User: The target is TusA, a sulfurtransferase from Burkholderiales, and the site is a helical face with its neighbouring loops. The binder is a 90-residue minibinder.

Target sequence: MSASDATGGAGELPAHQHEVDATGLNCPLPILRAKKALAQMGSGDVLRVLTTDPNAVRDFQAFSRQTGNALLAQQSDDGRTAHFLRRR

Starting binder: GSEEEEEEEILEEAIAALLAMARQSGNEEVIELVERLKSLKRMSKEERRELFGEIARAVEEMEREGASPQFIRALKDALDFIQDLIEEEQ

Predicted starting complex, target first:
Amino acid sequence: MSASDATGGAGELPAHQHEVDATGLNCPLPILRAKKALAQMGSGDVLRVLTTDPNAVRDFQAFSRQTGNALLAQQSDDGRTAHFLRRR
Amino acid sequence: GSEEEEEEEILEEAIAALLAMARQSGNEEVIELVERLKSLKRMSKEERRELFGEIARAVEEMEREGASPQFIRALKDALDFIQDLIEEEQ
């Protein structure tokens, strides 16, 4: 467990090595951008995806189940949600 | 399978998403232009640039005609994403 936390939010968020800003985008664009990023990452790396689409919470849950990329956490704050996915 | 197969699937899904947005708009010119994106792999680099330019101009015209700013942003983002996917292959 890393002692550093660049985001400064809730205390148990995973460390991440990659980030995608998908705020302002609607289904399916957040998922497609996440898929592209994950394909370029190494196994075990964590992607943080930012969204504002309310449907993204369920979409990333389904995406995790369908692809095997683990959804480690979802944190919503002030109309934004951060989704943390570990590359399988 | 491979990274190339995944990128092709992502490209096809992105084109389908843009086409669905175009059809929702009811703009026949944009719909026809976006349909041509299905043939991107058969186009020269110059033909691709021209097509992306035509789509961008048509979307900007929709914006000037009063289409929802959120809708225009979504169209432009999808178009940019598709363009980025193609440029990475070359």

How do they meet?

Reply: All structures and binding effects here come from computational prediction, and none from a laboratory measurement. The binder's first helix lays Ile10, Glu13 and Ala17 against the target's Pro28, Leu32, Lys35 and Lys36. Its fourth helix covers the target's Leu25, Leu29, Leu32, Arg33 and Lys36, mixing hydrophobic packing with a salt bridge.

User: Each step changes binder residues in the current lead, and the contact partners I name are the target's. The first puts isoleucine in place of Ala14, which grazes Leu32, and tyrosine in place of Leu85, which rests on Lys36. Is binding lower or higher?

Reply: Far lower, by prediction, with no reliable pose. Both side chains grow, so crowding is plausible, though either could be responsible.

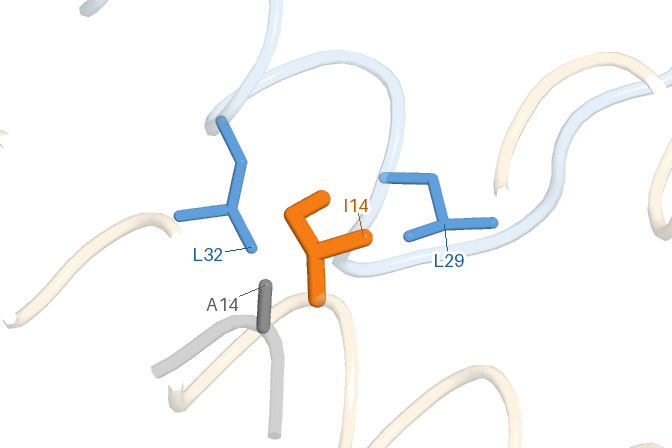
Isoleucine in place of Ala14 near Leu29 and Leu32, with the old side chain gray, the new one orange and target residues blue. These views use one predicted model apiece and draw its polar contacts as dashes; the description keeps to bonds found in a majority of the models.

User: Help me understand how recognition responds to leucine in place of Glu7, which has no steady contact, and phenylalanine in place of Met21, which brushes Leu29.

Reply: Predicted recognition improves, making this the current lead. Leu7 packs on Lys36, Phe21 lightly touches Cys27 and Pro28, and the binder's Glu3 now meets Gln40. Leucine probably suits the hydrocarbon stem of lysine, but the two changes share the credit.

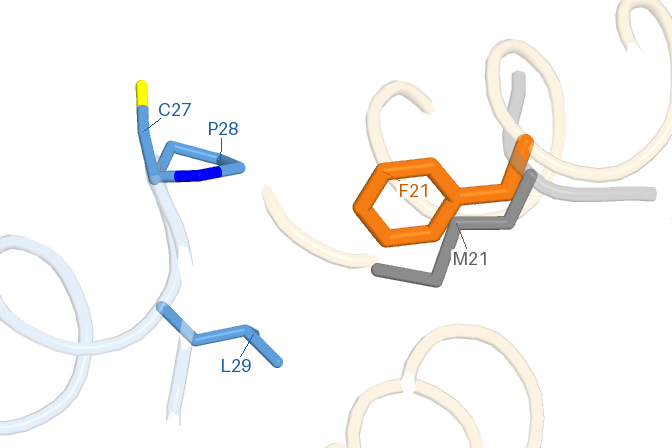
Phenylalanine in place of Met21, with the target's Cys27, Pro28 and Leu29.

User: Determine whether binding rises with lysine in place of both Glu6 and Glu13, and glutamate in place of Asp77. Glu6 contacts Ala39, Glu13 meets Leu32 and pairs with Lys35, and Asp77 rests on Leu25.

Reply: No, predicted binding falls steeply, and no dependable pose emerges. Two charge reversals facing a positive surface likely bring repulsion.

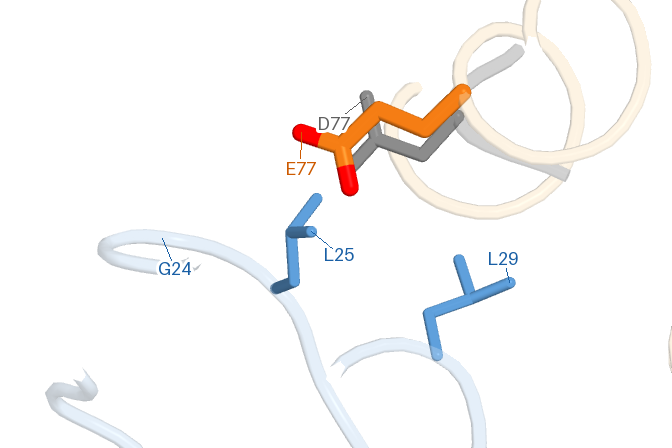
Glutamate in place of Asp77, overlaid on the earlier pose, near the target's Gly24, Leu25 and Leu29.

User: Is binding lower or higher with valine in place of Glu13, the partner of Lys35, and isoleucine in place of Phe81, which spans Leu29, Leu32, Arg33 and Lys36?

Reply: Much lower in the prediction, which cannot place the binder confidently. Valine cannot form the salt bridge, and both newcomers branch close to the backbone, which helices tend to disfavor.

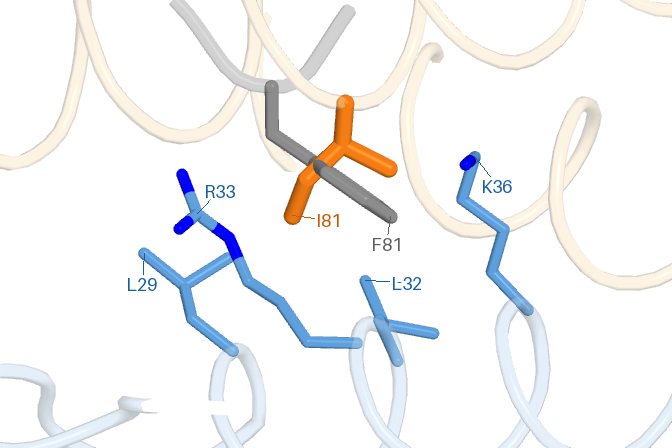
Isoleucine in place of Phe81, with the target's Leu29, Leu32, Arg33 and Lys36.

User: What happens to recognition with glutamine in place of Glu6, which lies on Ala39, and phenylalanine in place of Leu7, which lies on Lys36?

Reply: Predicted recognition suffers. Gln6 only skims Ala39, Phe7 finds no steady partner, and the binder's Glu3 loses Gln40. The rigid ring may fit less well than leucine, and the lost charge may also matter.

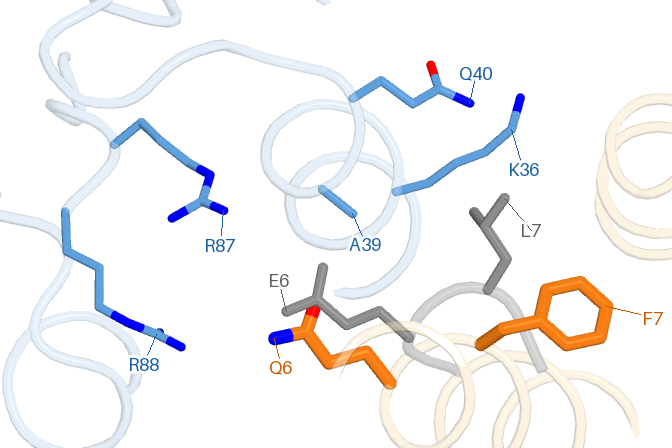
Glutamine and phenylalanine in place of Glu6 and Leu7, near the target's Lys36, Ala39, Gln40, Arg87 and Arg88.

User: Does binding rise with histidine in place of Ala14 and phenylalanine in place of Arg73? The originals just touch Leu32 and Gly24, respectively.

Reply: No, it is predicted to fall sharply, without a trustworthy pose. A second setback involving a larger residue at position 14 suggests little room there, though neither step isolates it.

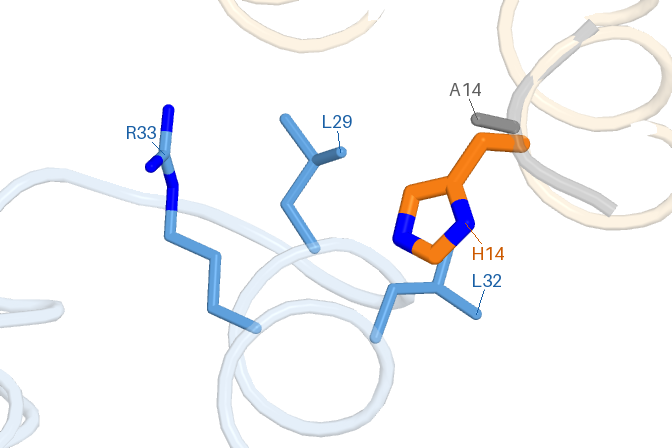
Histidine in place of Ala14, overlaid on the earlier pose, near the target's Leu29, Leu32 and Arg33.

User: Is binding lower or higher with lysine in place of Gln70 and aspartate in place of Ala74? Neither original has a steady contact.

Reply: Higher, as modelled, and this becomes the current lead. Asp74 hydrogen-bonds to the target's Asn26, Lys70 grazes that same residue, and the binder's Phe21 settles on Leu29. A short hydrogen-bond acceptor plausibly anchors this loop, although Lys70 may contribute.

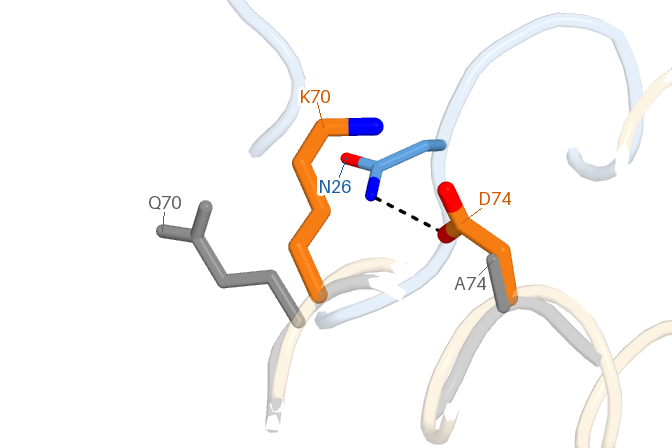
Aspartate in place of Ala74 and lysine in place of Gln70, beside the target's Asn26.

User: How is recognition affected by aspartate in place of Glu3, isoleucine in place of Lys70 and asparagine in place of Phe81? Glu3 meets Gln40, Lys70 grazes Asn26, and Phe81 covers Leu32, Arg33 and Lys36.

Reply: Predicted recognition suffers badly, leaving no credible pose. Small, polar asparagine probably covers that patch poorly, but the other changes cloud the cause.

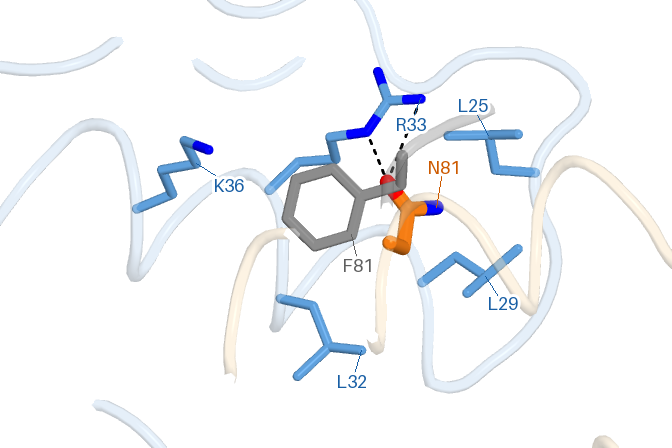
Asparagine in place of Phe81, with the target's Leu25, Leu29, Leu32, Arg33 and Lys36.

User: Determine whether binding rises with arginine in place of both Phe21, which packs on Leu29, and Glu50, which has no steady contact.

Reply: No, predicted binding stays about flat, so the current lead stands. Arg21 hydrogen-bonds to the backbone of Cys27, the binder's Phe81 picks up Leu29, and Arg50 finds no partner. The new contacts may offset the lost one.

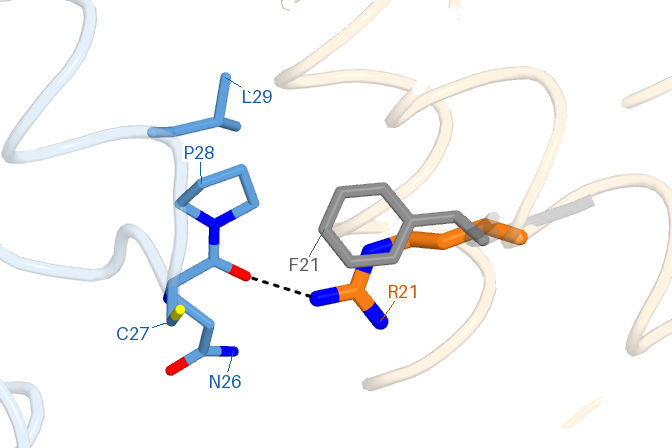
Arginine in place of Phe21, with the target's Asn26, Cys27, Pro28 and Leu29.

User: Is binding lower or higher with glycine in place of Glu6 and serine in place of both Ala14 and Asp77? Glu6 rests on Ala39, Ala14 skims Leu32, and Asp77 rests on Leu25.

Reply: Lower, the prediction says. Gly6 loses its contact, Ser14 still skims Leu32, and Ser77 hydrogen-bonds to Arg33. The binder's Asp74 gains contacts with Asn26 and Leu29, but its Ala78 leaves Leu29 and its Asp84 loses a salt bridge to Arg33. Removing two acids and loosening a helix with glycine may outweigh the gains.

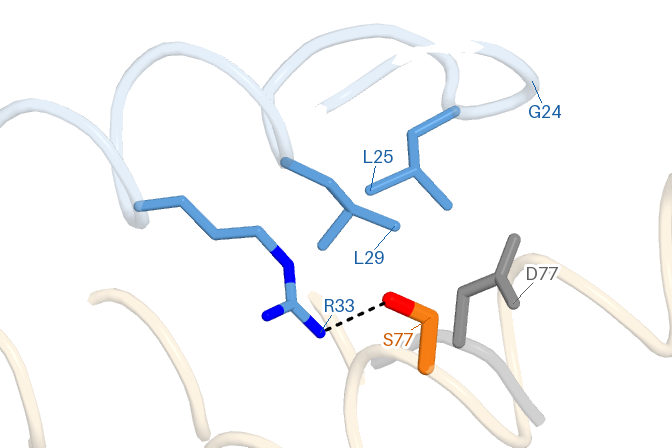
Serine in place of Asp77, with the target's Gly24, Leu25, Leu29 and Arg33.

User: Help me understand recognition with arginine in place of Ser2, threonine in place of Ile10 and leucine in place of Glu88. Ser2 has no steady contact, Ile10 packs on Lys35 and Lys36, and Glu88 bonds to Lys36 and Gln40.

Reply: Predicted recognition improves, and all three carry forward in the current lead. Arg2 hydrogen-bonds to the target's Ser43 and Arg88 backbone and lies against Arg87, despite the like charges. Thr10 packs on Leu32, while Leu88 only brushes Lys36 and Gln40. The binder's Glu6 trades Ala39 for a salt bridge to Arg88, and its Leu7 packs on Lys36 and Ala39. Reaching the target's tail may compensate for lost contacts, including Glu88's, but no single change can be credited.

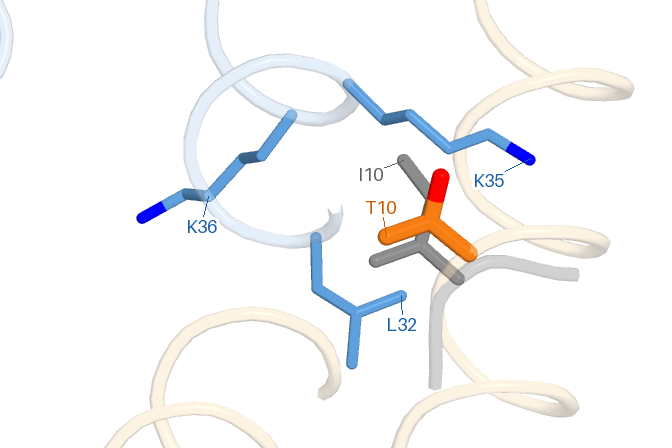
Threonine in place of Ile10, with the target's Leu32, Lys35 and Lys36.

User: Does binding rise with glutamine in place of Arg2, which holds Ser43, Arg87 and Arg88, and methionine in place of Phe81, which covers Leu32, Arg33 and Lys36?

Reply: No, it stays essentially level in the prediction, and the current lead remains. Gln2 just reaches Arg88, and Met81 keeps Leu32 and Arg33. The target's Lys36 loses Leu7 but pairs with the binder's Asp84. Flexible methionine seems a workable substitute, and Arg2's bonds look dispensable here.

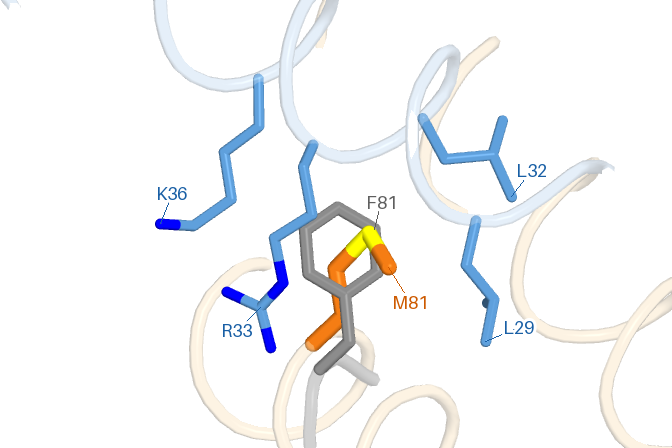
Methionine in place of Phe81, with the target's Leu29, Leu32, Arg33 and Lys36.

User: Is binding lower or higher with arginine in place of Glu6, now paired with Arg87 and Arg88, and leucine in place of Arg73, which skims Thr23, Gly24 and Leu25?

Reply: Predicted binding is far lower, with no settled pose. Arg6 would face two target arginines, so repulsion is the likeliest explanation.

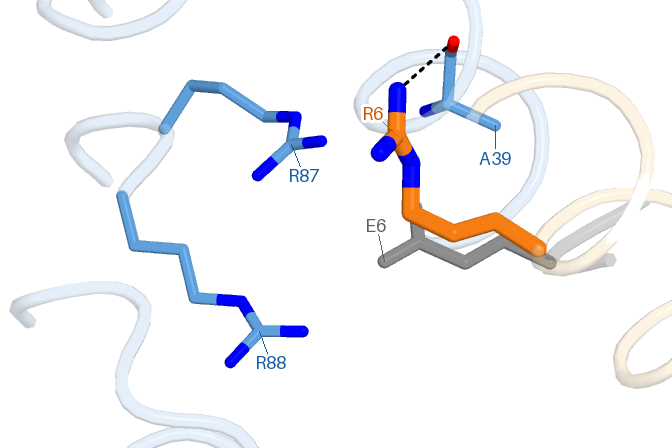
Arginine in place of Glu6, with the target's Ala39, Arg87 and Arg88.

User: How does recognition fare with phenylalanine in place of Leu7, which packs on Lys36 and Ala39, and glutamine in place of Glu9, which pairs with Lys35?

Reply: It suffers greatly, as computed. Phe7 again has no steady contact, Gln9 only grazes Lys35, and the binder's Arg2 loses its hydrogen bonds. Its Asp77 and Asp84 gain bonds to Arg33 and Lys36, which apparently cannot make up for the first helix's losses.

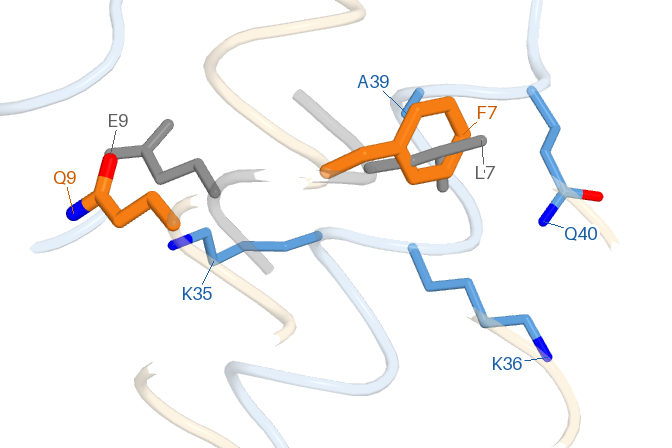
Phenylalanine and glutamine in place of Leu7 and Glu9, near the target's Lys35, Lys36, Ala39 and Gln40.

User: Determine whether binding rises with serine in place of Phe81, which covers Leu32, Arg33 and Lys36, and glutamate in place of Asp84, which brushes Lys36.

Reply: No, predicted binding drops heavily, and the binder sits differently. Ser81 retains only Leu32, while Glu84 still just brushes Lys36. Losing hydrophobic cover probably unsettles the pose.

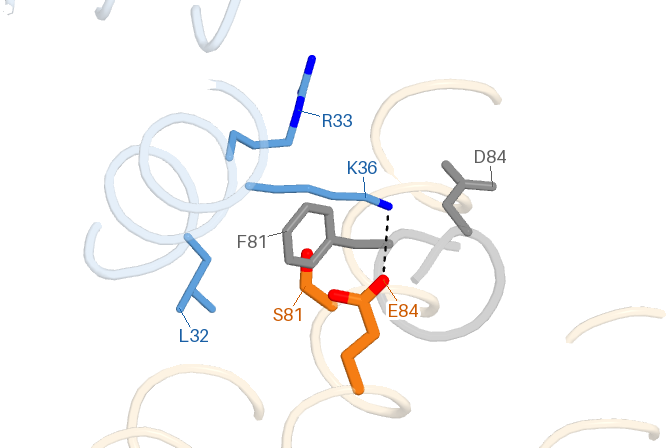
Serine and glutamate in place of Phe81 and Asp84, near the target's Leu32, Arg33 and Lys36.

User: Is binding lower or higher with tyrosine in place of Arg73, which skims Thr23 through Leu25, and valine in place of Phe81, which covers Leu32, Arg33 and Lys36?

Reply: Neither; predicted binding is about the same, and the current lead is kept. Tyr73 packs on Gly24 and Leu25, Val81 holds only Arg33, and the binder's Asp84 pairs with Arg33. Those gains may balance valine's smaller footprint, so the ring at position 81 is not indispensable.

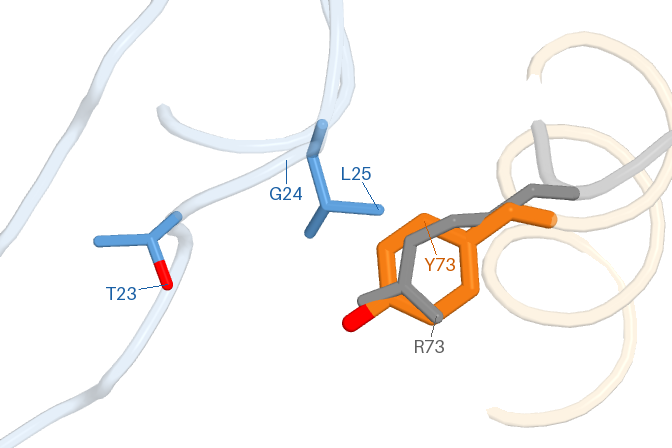
Tyrosine in place of Arg73, with the target's Thr23, Gly24 and Leu25.

User: What is the effect on recognition of lysine in place of Glu9 and arginine in place of Glu13? Both originals pair with Lys35, and Glu13 also meets Leu32.

Reply: Predicted recognition suffers severely, and the pose becomes uncertain. The target's Lys35 would trade two acidic partners for two positive neighbours, which likely repel it.

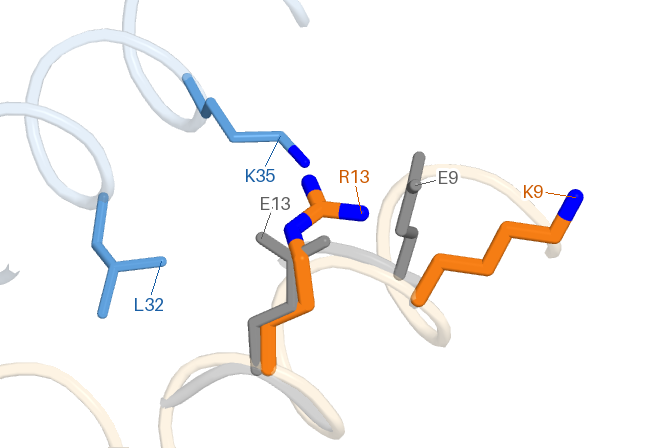
Arginine and lysine in place of Glu13 and Glu9, overlaid on the earlier pose, near the target's Leu32 and Lys35.

User: Does binding rise with serine in place of Glu3, arginine in place of Glu9 and leucine in place of Phe81? Glu3 meets Gln40, Glu9 pairs with Lys35, and Phe81 covers Leu32, Arg33 and Lys36.

Reply: No, it falls a long way in the prediction, with no convincing pose. Since methionine and valine are tolerated at position 81, the charge reversal beside Lys35 is the stronger suspect, though unproven.

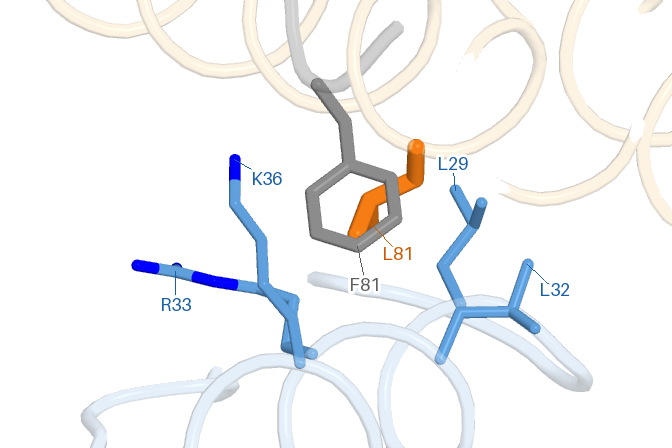
Leucine in place of Phe81, with the target's Leu29, Leu32, Arg33 and Lys36.

User: Which design is best overall, and what does this target want?

Reply: The design that introduces Thr10 comes out best, with a confidently modelled interface and far better predicted binding than the start. It carries Arg2, Leu7, Thr10, Phe21, Lys70, Asp74 and Leu88.

Final binder: GREEEELEETLEEAIAALLAFARQSGNEEVIELVERLKSLKRMSKEERRELFGEIARAVEEMEREGASPKFIRDLKDALDFIQDLIELEQ

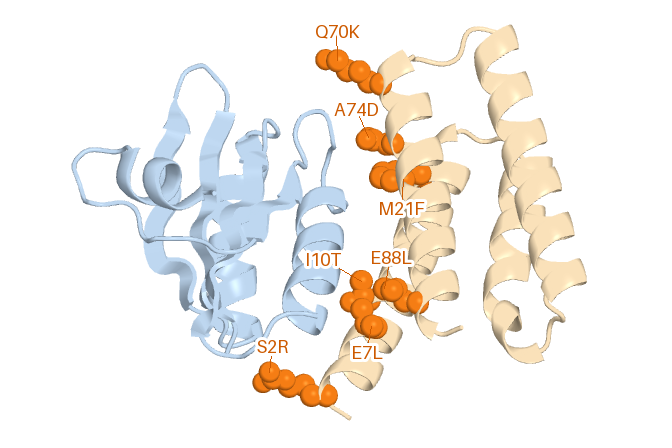
The final complex, with the target pale blue, the binder pale orange and side chains that differ from the start as orange spheres.

The predictions favor acids facing the target's positive residues: binder Glu6 at Arg87 and Arg88, Glu9 and Glu13 at Lys35, and Asp77 at Arg33. They also favor Asp74 hydrogen-bonding to the target's Asn26.

Alongside these they favor hydrophobic packing, with binder Leu7 on Lys36 and Ala39, Leu85 on Lys36, and Phe81 across Leu32, Arg33 and Lys36. Thr10 and Ala17 cover the target's Leu32 and Pro28. Methionine or valine can serve at binder position 81 in some combinations, and positions 2, 21 and 73 allow some variety.

The predictions disfavor positive charge at binder positions 6, 9 and 13, phenylalanine at 7, bulk at 14 and small polar residues at 81. Because every step combines changes, each of these preferences remains an inference.